# Mutations in an antibody Fv modelled against HypA

The target is the hydrogenase maturation factor HypA from Bacillota, a protein that helps deliver nickel to [NiFe] hydrogenases. The site comprises its N-terminus and first helix, a second helical stretch, and neighbouring loop and strand residues.

Target sequence: MHELGIVFHIINSLESVGRENQLTQVANVTLEIGEVSGVVDSYLKDCWKWASEKSSLLRGAKLITQEIPAVTYCEDCHQTYGTVEHGKVCPFCLGGNTYLVAGNEFNIKEIEAC

Starting Fv sequence: VH: QVQLVQSGAEVKKPGSSVKVSCKASGYDFKINHTHWVRQAPGQGLEWMGEILALFDITDYNQRFKGRVTITADESTSTAYMELSSLRSEDTAVYYCAREGDYVYPYLDIWGQGTLVTVSS VL: DIVMTQTPLSLSVTPGQPASISCRSSQSLLNLLNEIDLHWYLQKPGQSPQLLIYEASKRFSGVPDRFSGSGSGTDFTLKISRVEAEDVGVYYCMQSVSDHWTFGQGTKLEIK

Computed backbone of the complex, before any changes:
């Protein structure tokens, strides 16, 4: 999924919400984006600026992004740890039976609209 | 008609460069990613990289170690792939392909391919 | 890099019989929007690849309904319910979940 595709997805979703709730203007859109999602924030905001101007509902809307830290769980010792710092090897027991529990999310957290 | 038309076959010597063109028609070129994929004789498909012309955003397969440069000209709806420091193992058919309309991550339209032969 | 492994690499089928091709990925192909970024292509002899199935199970426009895709996680299957002569070629699976797109090795389908 590329940043422009993410933006089109958001706009499409918000236009549906706008029709359902009779909204006429969106001022702010806040996203939650995981630390290891692969999304480049500056590219996302450039794409948003360009694409949102095509929508009467979203024209001029500010895109606000909030990072969700990446967290990994170790099944061997039942601890959690920061994914970026340690990767797939648990820093507590050196086990490799680990999986990501946070940090690859993408959510539309909230909007400010009328 | 939605189509991608590539430049003709080329014969190159080792150490030289080749630049293959890919002209798009029938759709909005600047908002659809254009990808480059190559296929050596008798071999499978290898992704080389991509460009979004709207913002001149590129991404490359690191296997080529900076030998590949992908560019685009919005005014002519044309993408270019340049491969430098050619080796005999770079002999392949080079394809351009369009990513789907709403930037879906699949390749729905392919060019006809450009054979590049690298020989001494 | 996500490794895509196809099985078998070559398949000979009597016309009218079913065919099945497996594709296994080295990691999950689920994207940020909970879509499966696994796609199937056919390259007929002397032609460019053409899209058959996208997002694991969705037939692309104009693809006959004898083609179907299924799978989840890391295991995916392309099925042809009744193979026809025009189905000859090399079938590739491809992942687009990562920034570095990768193809399977290809499965050559022949008529015997």
């Amino acid at each position: 999924m590329h940043e422009l595709g993410i933006v089109f997805h958001i706009i499409n979703s918000l236009e549906s919400v706008g029709r359902e709730n009779q909204l006429t203007q969106v001022a702010n859109v806040t996203l939650e984006i995981g630390e290891v999602s692969g999304v480049v924030d500056s590219y996302l905001k450039d794409c948003w600026k360009w694409a949102s101007e095509k929508s009467s509902l979203l024209r001029g809307a500010k895109l606000i992004t909030q990072e969700i830290p990446a967290v990994t769980y170790c099944e061997d010792c039942h601890q959690t740890y920061g994914t970026v710092e340690h990767g797939k090897v648990c820093p507590f027991c050196l086990g490799g039976n680990t999986y990501l529990v946070a940090g690859n999310e993408f959510n539309i957290k909230e909007i400010e609209a009328c | 008609q939605v189509q991608l038309v590539q430049s003709g076959a080329e014969v190159k010597k080792p150490g030289s460069s080749v630049k293959v063109s890919c002209k798009a028609s029938g759709y909005d070129f600047k908002i659809n990613h254009t990808h480059w994929v190559r296929q050596a004789p008798g071999q499978g498909l290898e992704w080389m990289g991509e460009i979004l012309a709207l913002f001149d955003i590129t991404d490359y397969n690191q296997r080529f170690k900076g030998r590949v440069t992908i560019t685009a000209d919005e005014s002519t709806s044309t993408a270019y792939m340049e491969l430098s420091s050619l080796r005999s193992e770079d002999t392949a058919v080079y394809y351009c392909a369009r990513e789907g309309d709403y930037v879906y991550p699949y390749l729905d339209i392919w060019g006809q391919g450009t054979l590049v032969t690298v020989s001494s | 890099d996500i490794v895509m492994t196809q099985t078998p690499l070559s398949l000979s089928v009597t016309p009218g019989q079913p065919a099945s091709i497996s594709c296994r990925s080295s990691q999950s192909l689920l994207n940020l929007l909970n879509e499966i970024d696994l796609h199937w292509y056919l390259q007929k002899p002397g032609q460019s690849p053409q899209l058959l199935i996208y997002e694991a199970s969705k037939r692309f426009s104009g693809v006959p309904d004898r083609f179907s895709g299924s799978g989840s996680g890391t295991d995916f299957t392309l099925k042809i319910s009744r193979v026809e002569a025009e189905d000859v070629g090399v079938y590739y699976c491809m992942q687009s979940v990562s920034d570095h797109w990768t193809f399977g090795q290809g499965t050559k389908l022949e008529i015997k």

Binder residues are marked HC (heavy chain) or LC (light chain), and unmarked residues belong to HypA. Numbering runs sequentially along each chain and follows no antibody scheme. All structures here are computer models, and all binding outcomes are predicted from them rather than measured.

At the start, HC Glu50 and HC Glu99 hydrogen-bond to His2, with HC His33 alongside. HC Ile31, HC Leu54 and HC Phe55 gather around Trp50, and HC Ile57 rests on Tyr43. LC Leu32 and LC Leu33 both lie against Phe106, and reach Ser37 and His9 respectively.

Trial 1. Threonine in place of HC Ile57 appears beneficial to predicted binding. Isoleucine offers Tyr43 only a nonpolar surface, whereas threonine keeps that contact and adds a hydrogen bond. HC Phe55 also settles against Tyr43, while LC Leu32 leaves Phe106. Threonine probably suits this spot because it retains a branched shape while supplying a polar partner for the tyrosine. This variant becomes the baseline, the best design so far, on which the next trial is built and judged.

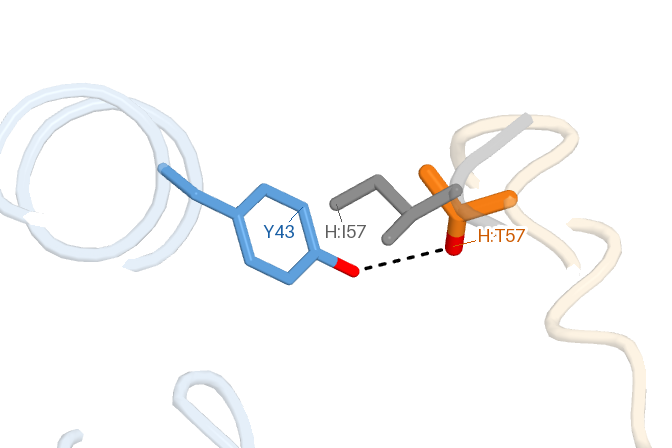
Threonine in place of HC Ile57 beside Tyr43, with the old side chain gray, the new one orange and target residues blue. These views use one predicted model apiece and draw its polar contacts as dashes; some don't hold up in repeat predictions, and the text doesn't count them.

Trial 2. With tyrosine in place of LC Glu35, the modelled complex is likely tighter than with the baseline. Glutamate has no consistent target partner, but tyrosine both lies against His9 and hydrogen-bonds to it. Elsewhere, HC Tyr102 meets Leu4, LC Leu33 meets Ile6, and LC Leu32 regains Phe106. An aromatic ring bearing a hydroxyl plausibly complements histidine, which is also flat and polar. The mutation is carried forward.

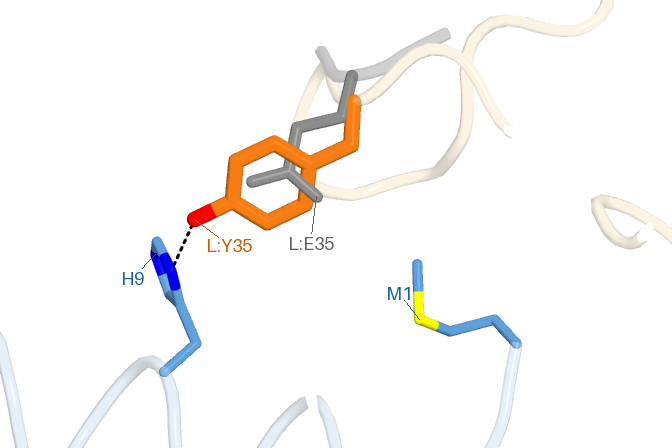
Tyrosine in place of LC Glu35, with Met1 and His9.

Trial 3. When alanine is introduced in place of HC Tyr106, predicted binding is essentially unchanged. Neither residue makes lasting contact with HypA, which may explain why the ring is dispensable. Other contacts do shift: HC Tyr102 trades Leu4 for Gly5 and Asn12, HC Leu52 picks up Leu4, LC Leu33 leaves Ile6, and LC Tyr35 loses its hydrogen bond. The baseline stays as it is.

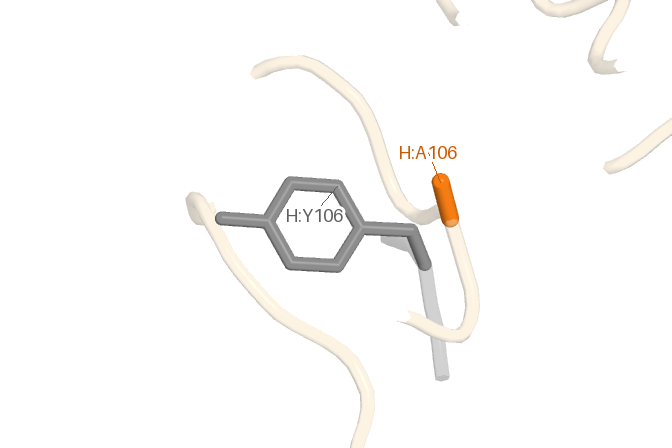
Alanine in place of HC Tyr106, with no target residue near enough to draw.

Trial 4. Threonine in place of HC Tyr102, together with tryptophan in place of LC Val97, appears detrimental to predicted binding. The tyrosine spans Leu4 and Phe8, while the shorter threonine reaches only Phe8. At LC position 97, tryptophan merely grazes Met1, as valine does. Reduced coverage of the hydrophobic helix face is a plausible cause, but this pairing cannot separate the two mutations. Neither is kept.

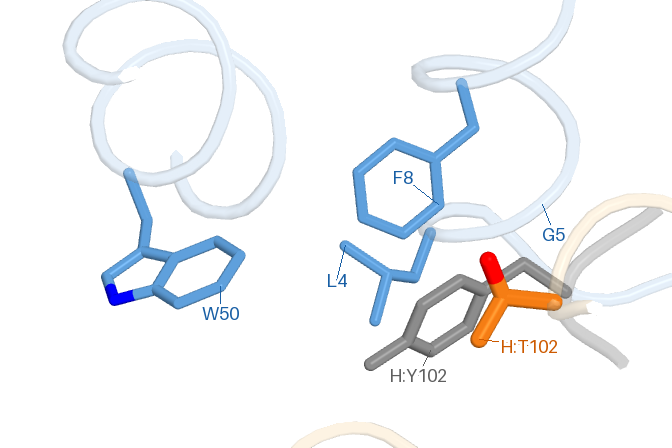
Threonine in place of HC Tyr102, with Leu4, Gly5, Phe8 and Trp50.

Trial 5. With leucine in place of HC Glu50 and tyrosine in place of LC Asn31, the complex is predicted to be far looser than with the baseline. Beforehand, the glutamate hydrogen-bonds to His2 and the asparagine sits against Met1. The variant cannot be placed reliably on HypA, so its contacts are unknown. Leucine's side chain cannot hydrogen-bond, and tyrosine adds bulk near the target's N-terminus, so either could contribute. Both are dropped.

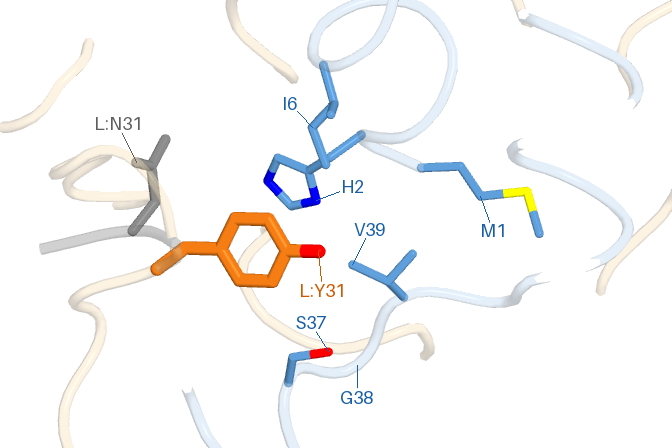
Tyrosine in place of LC Asn31, with Met1, His2, Ile6 and the stretch from Ser37 to Val39.

Trial 6. When phenylalanine is introduced in place of LC Leu33, computed binding is weakened. Both side chains touch Met1, Ile6, His9 and Phe106, so the rigid ring may simply fit this space less well than leucine. LC Tyr35 loses its hydrogen bond to His9 and HC Tyr102 leaves Leu4, although the same losses carry no net cost in trial 3. Leucine stays.

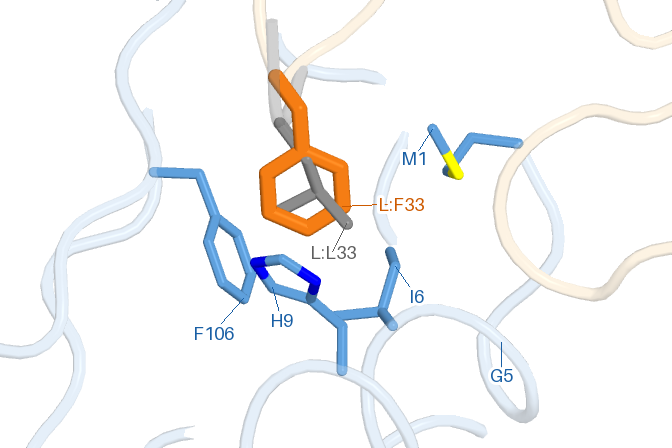
Phenylalanine in place of LC Leu33, with Met1, Gly5, Ile6, His9 and Phe106.

Trial 7. Threonine in place of HC Ile31, together with isoleucine in place of HC Val103, appears beneficial to predicted binding. Threonine preserves the contact with Trp50. Valine only brushes Gly5, Phe8 and His9, whereas isoleucine, one carbon larger, rests against Phe8. Better hydrophobic contact is a reasonable explanation, but neither mutation is tested alone. Both enter the baseline.

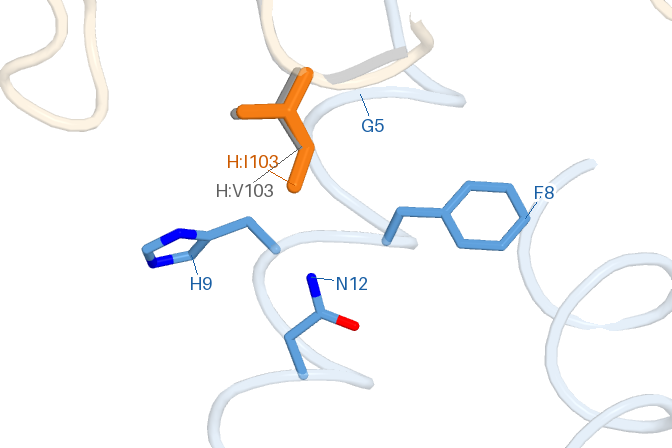
Isoleucine in place of HC Val103, with Gly5, Phe8, His9 and Asn12.

Trial 8. With tyrosine in place of HC Ile103, the modelled complex is likely looser than with the baseline. Tyrosine keeps Phe8, extends to His9 and Asn12, and hydrogen-bonds to the latter, while LC Leu32 loses a baseline contact with Glu105. Touching more residues need not mean fitting better: the ring may be too bulky this close to the helix. Isoleucine is retained.

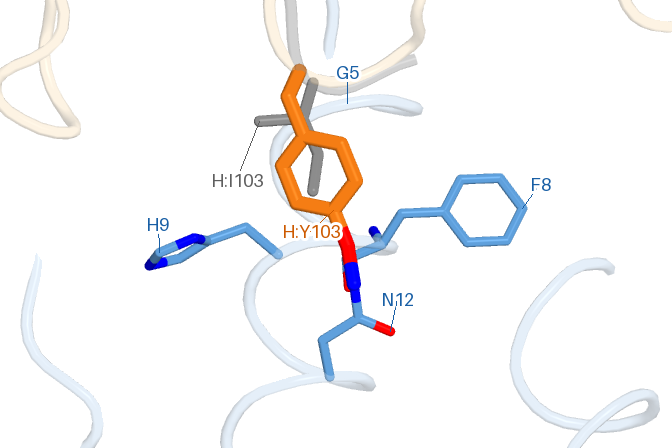
Tyrosine in place of HC Ile103, with Gly5, Phe8, His9 and Asn12.

Trial 9. When tyrosine alone is introduced in place of LC Asn31, predicted binding is weakened. It retains the contact with Met1, hydrogen-bonds to that residue's backbone and reaches Ile6. However, LC Val97 loses its backbone hydrogen bond to Met1, LC Leu33 leaves Ile6, and LC Leu32 leaves Glu105. The larger residue seems to gain contacts at its neighbours' expense, and it is not kept.

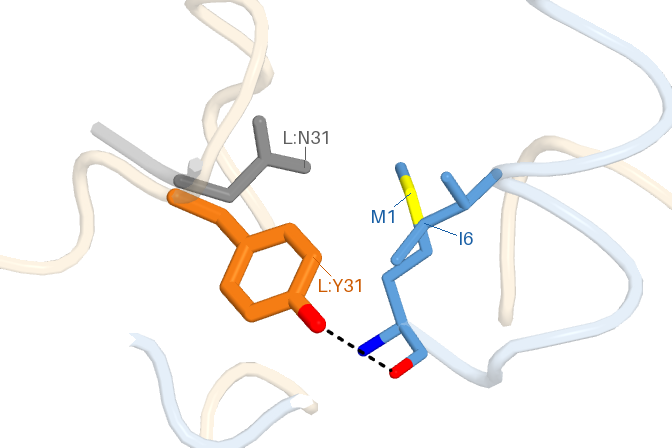
Tyrosine in place of LC Asn31, with Met1 and Ile6.

Trial 10. Asparagine in place of HC Tyr102 appears detrimental to modelled binding. Like threonine in trial 4, it holds on to Phe8 but gives up Leu4. With no second mutation involved, the result suggests that a small polar side chain cannot substitute for a broad ring across these two hydrophobic residues. The baseline keeps tyrosine.

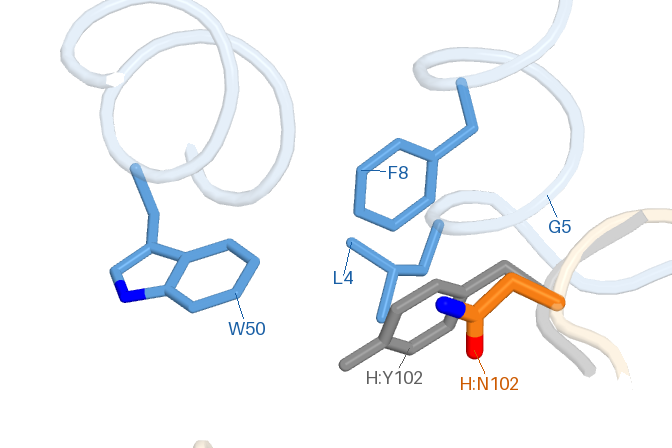
Asparagine in place of HC Tyr102, with Leu4, Gly5, Phe8 and Trp50.

Trial 11. With tryptophan in place of HC Ile103, the complex is expected to be far looser than with the baseline. Tryptophan touches Asn12 as well as Phe8, but the light chain loses contacts with Glu105 and Ile6 and its hydrogen bond to His9. The penalty grows from tyrosine to tryptophan, supporting the inference that room here is limited. The mutation is discarded.

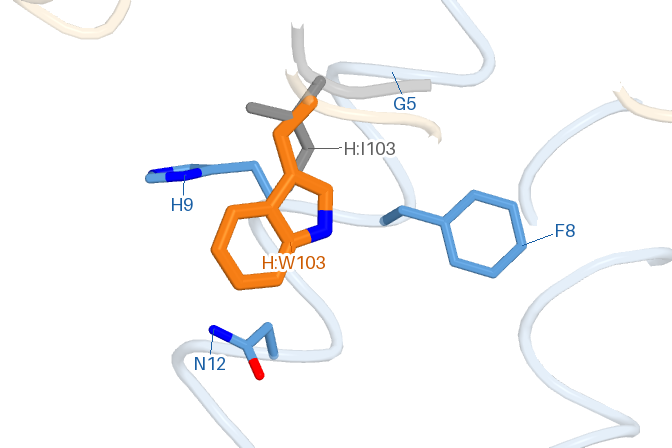
Tryptophan in place of HC Ile103, with Gly5, Phe8, His9 and Asn12.

Trial 12. When tyrosine is introduced in place of HC Glu99, predicted binding is greatly weakened. Tyrosine still hydrogen-bonds to His2 and also presses against it. Nearby, LC Trp101 meets His2, and the backbone of Met1 exchanges LC Val97 for LC Asp99 as its hydrogen-bonding partner. These contacts alone do not explain so large a drop. Glutamate's negative charge or slimmer shape may matter beside the histidine and the N-terminus, and it stays in the baseline.

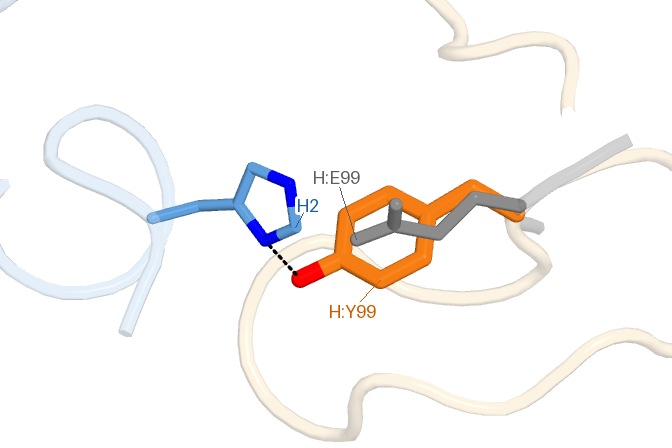
Tyrosine in place of HC Glu99, with His2.

Trial 13. Methionine in place of HC Leu54 appears inconsequential for predicted binding. Both residues lie against Trp50, and the longer, more flexible methionine also reaches Leu4 without evident benefit. Either nonpolar side chain seems adequate against the indole ring. The baseline keeps leucine.

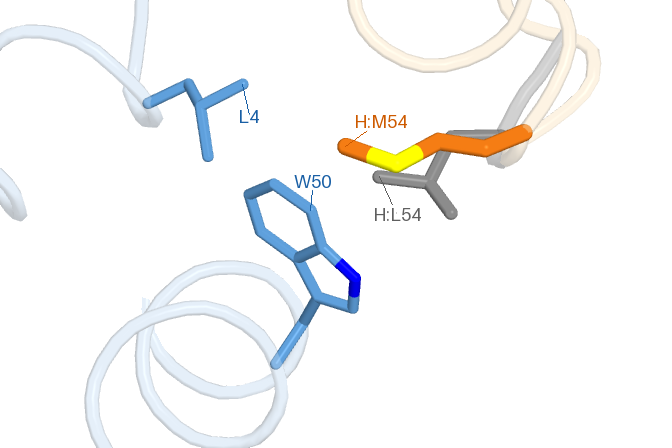
Methionine in place of HC Leu54, with Leu4 and Trp50.

Trial 14. With glycine in place of HC Tyr102, the computed complex is likely looser than with the baseline. The ring's contacts with Leu4 and Phe8 give way to a faint touch on Gly5 and Phe8. Glycine may also loosen the loop, but lost hydrophobic coverage is the explanation that also fits threonine and asparagine. Tyrosine remains.

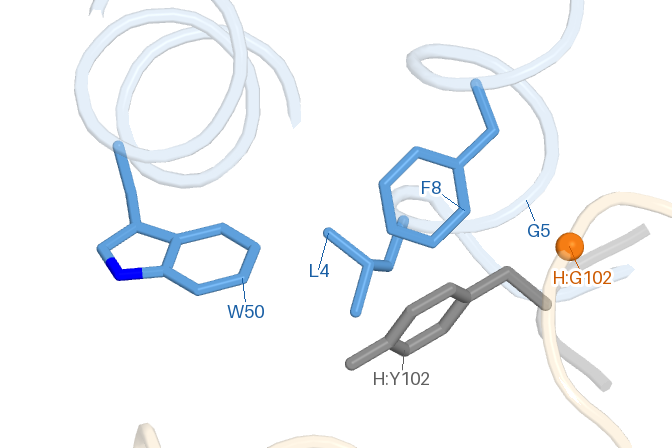
Glycine in place of HC Tyr102, with Leu4, Gly5, Phe8 and Trp50.

Trial 15. When leucine is introduced in place of LC Val97, predicted binding is left essentially unchanged. Valine's backbone hydrogen bond with Met1 is replaced by a glancing contact. HC Thr57 also loses its hydrogen bond to Tyr43, and LC Leu32 leaves Glu105. That these losses are tolerated cautions against resting any explanation on a single modelled contact. Valine is retained.

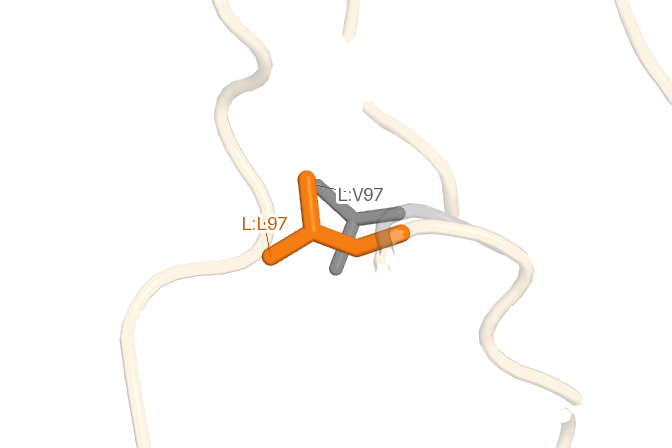
Leucine in place of LC Val97, with no target residue near enough to draw.

Trial 16. Tyrosine in place of HC Glu99, together with phenylalanine in place of LC Asn31, appears strongly detrimental to predicted binding. The original residues engage His2 and Met1 respectively, but the variant's position on HypA is too uncertain to assign contacts. The HC mutation alone is very costly in trial 12 and could account for this result, leaving the phenylalanine's share unknown. Neither is adopted.

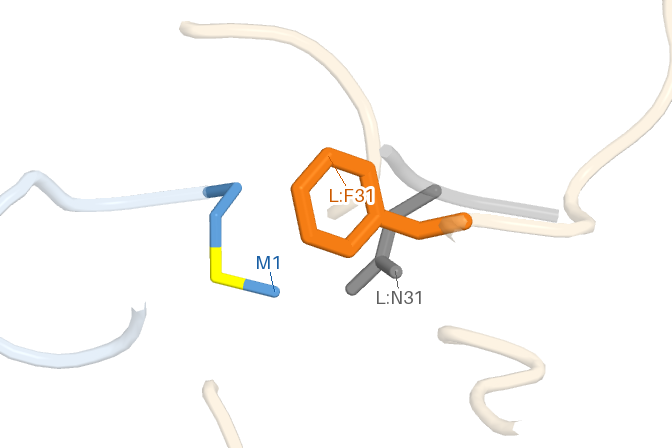
Phenylalanine in place of LC Asn31 beside Met1, with the variant laid onto the earlier design's pose.

The best design is the one from trial 7, which carries HC Thr31, HC Thr57, HC Ile103 and LC Tyr35. It is predicted to bind far better than the starting Fv, and its interface is modelled with confidence.

Final Fv sequence: VH: QVQLVQSGAEVKKPGSSVKVSCKASGYDFKTNHTHWVRQAPGQGLEWMGEILALFDTTDYNQRFKGRVTITADESTSTAYMELSSLRSEDTAVYYCAREGDYIYPYLDIWGQGTLVTVSS VL: DIVMTQTPLSLSVTPGQPASISCRSSQSLLNLLNYIDLHWYLQKPGQSPQLLIYEASKRFSGVPDRFSGSGSGTDFTLKISRVEAEDVGVYYCMQSVSDHWTFGQGTKLEIK

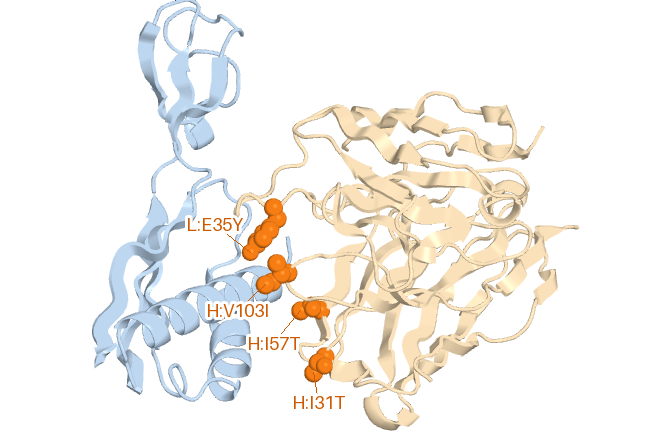
The whole final complex, with HypA pale blue, the binder pale orange and the side chains that differ from the start as orange spheres.

At HypA's N-terminus, the predictions favor keeping HC Glu99 and HC Glu50 as acidic partners for His2, with direct evidence only for HC Glu99, and the compact LC Asn31 beside Met1. Along the first helix, they favor a broad ring at HC position 102 to span Leu4 and Phe8, and a medium aliphatic residue at HC position 103 against Phe8. His9 is best served by tyrosine at LC position 35, with leucine at LC position 33 bridging to Phe106. On the second helical stretch, they favor a small hydroxyl-bearing residue at HC position 57 for Tyr43. Leucine or methionine at HC position 54 covers Trp50, alongside HC Thr31 and the unvaried HC Phe55.

The changes to avoid, by these predictions, are replacing the acids around His2, shrinking HC Tyr102, and putting aromatic rings at HC position 103 or LC positions 31 and 33, even where a ring touches more of the target.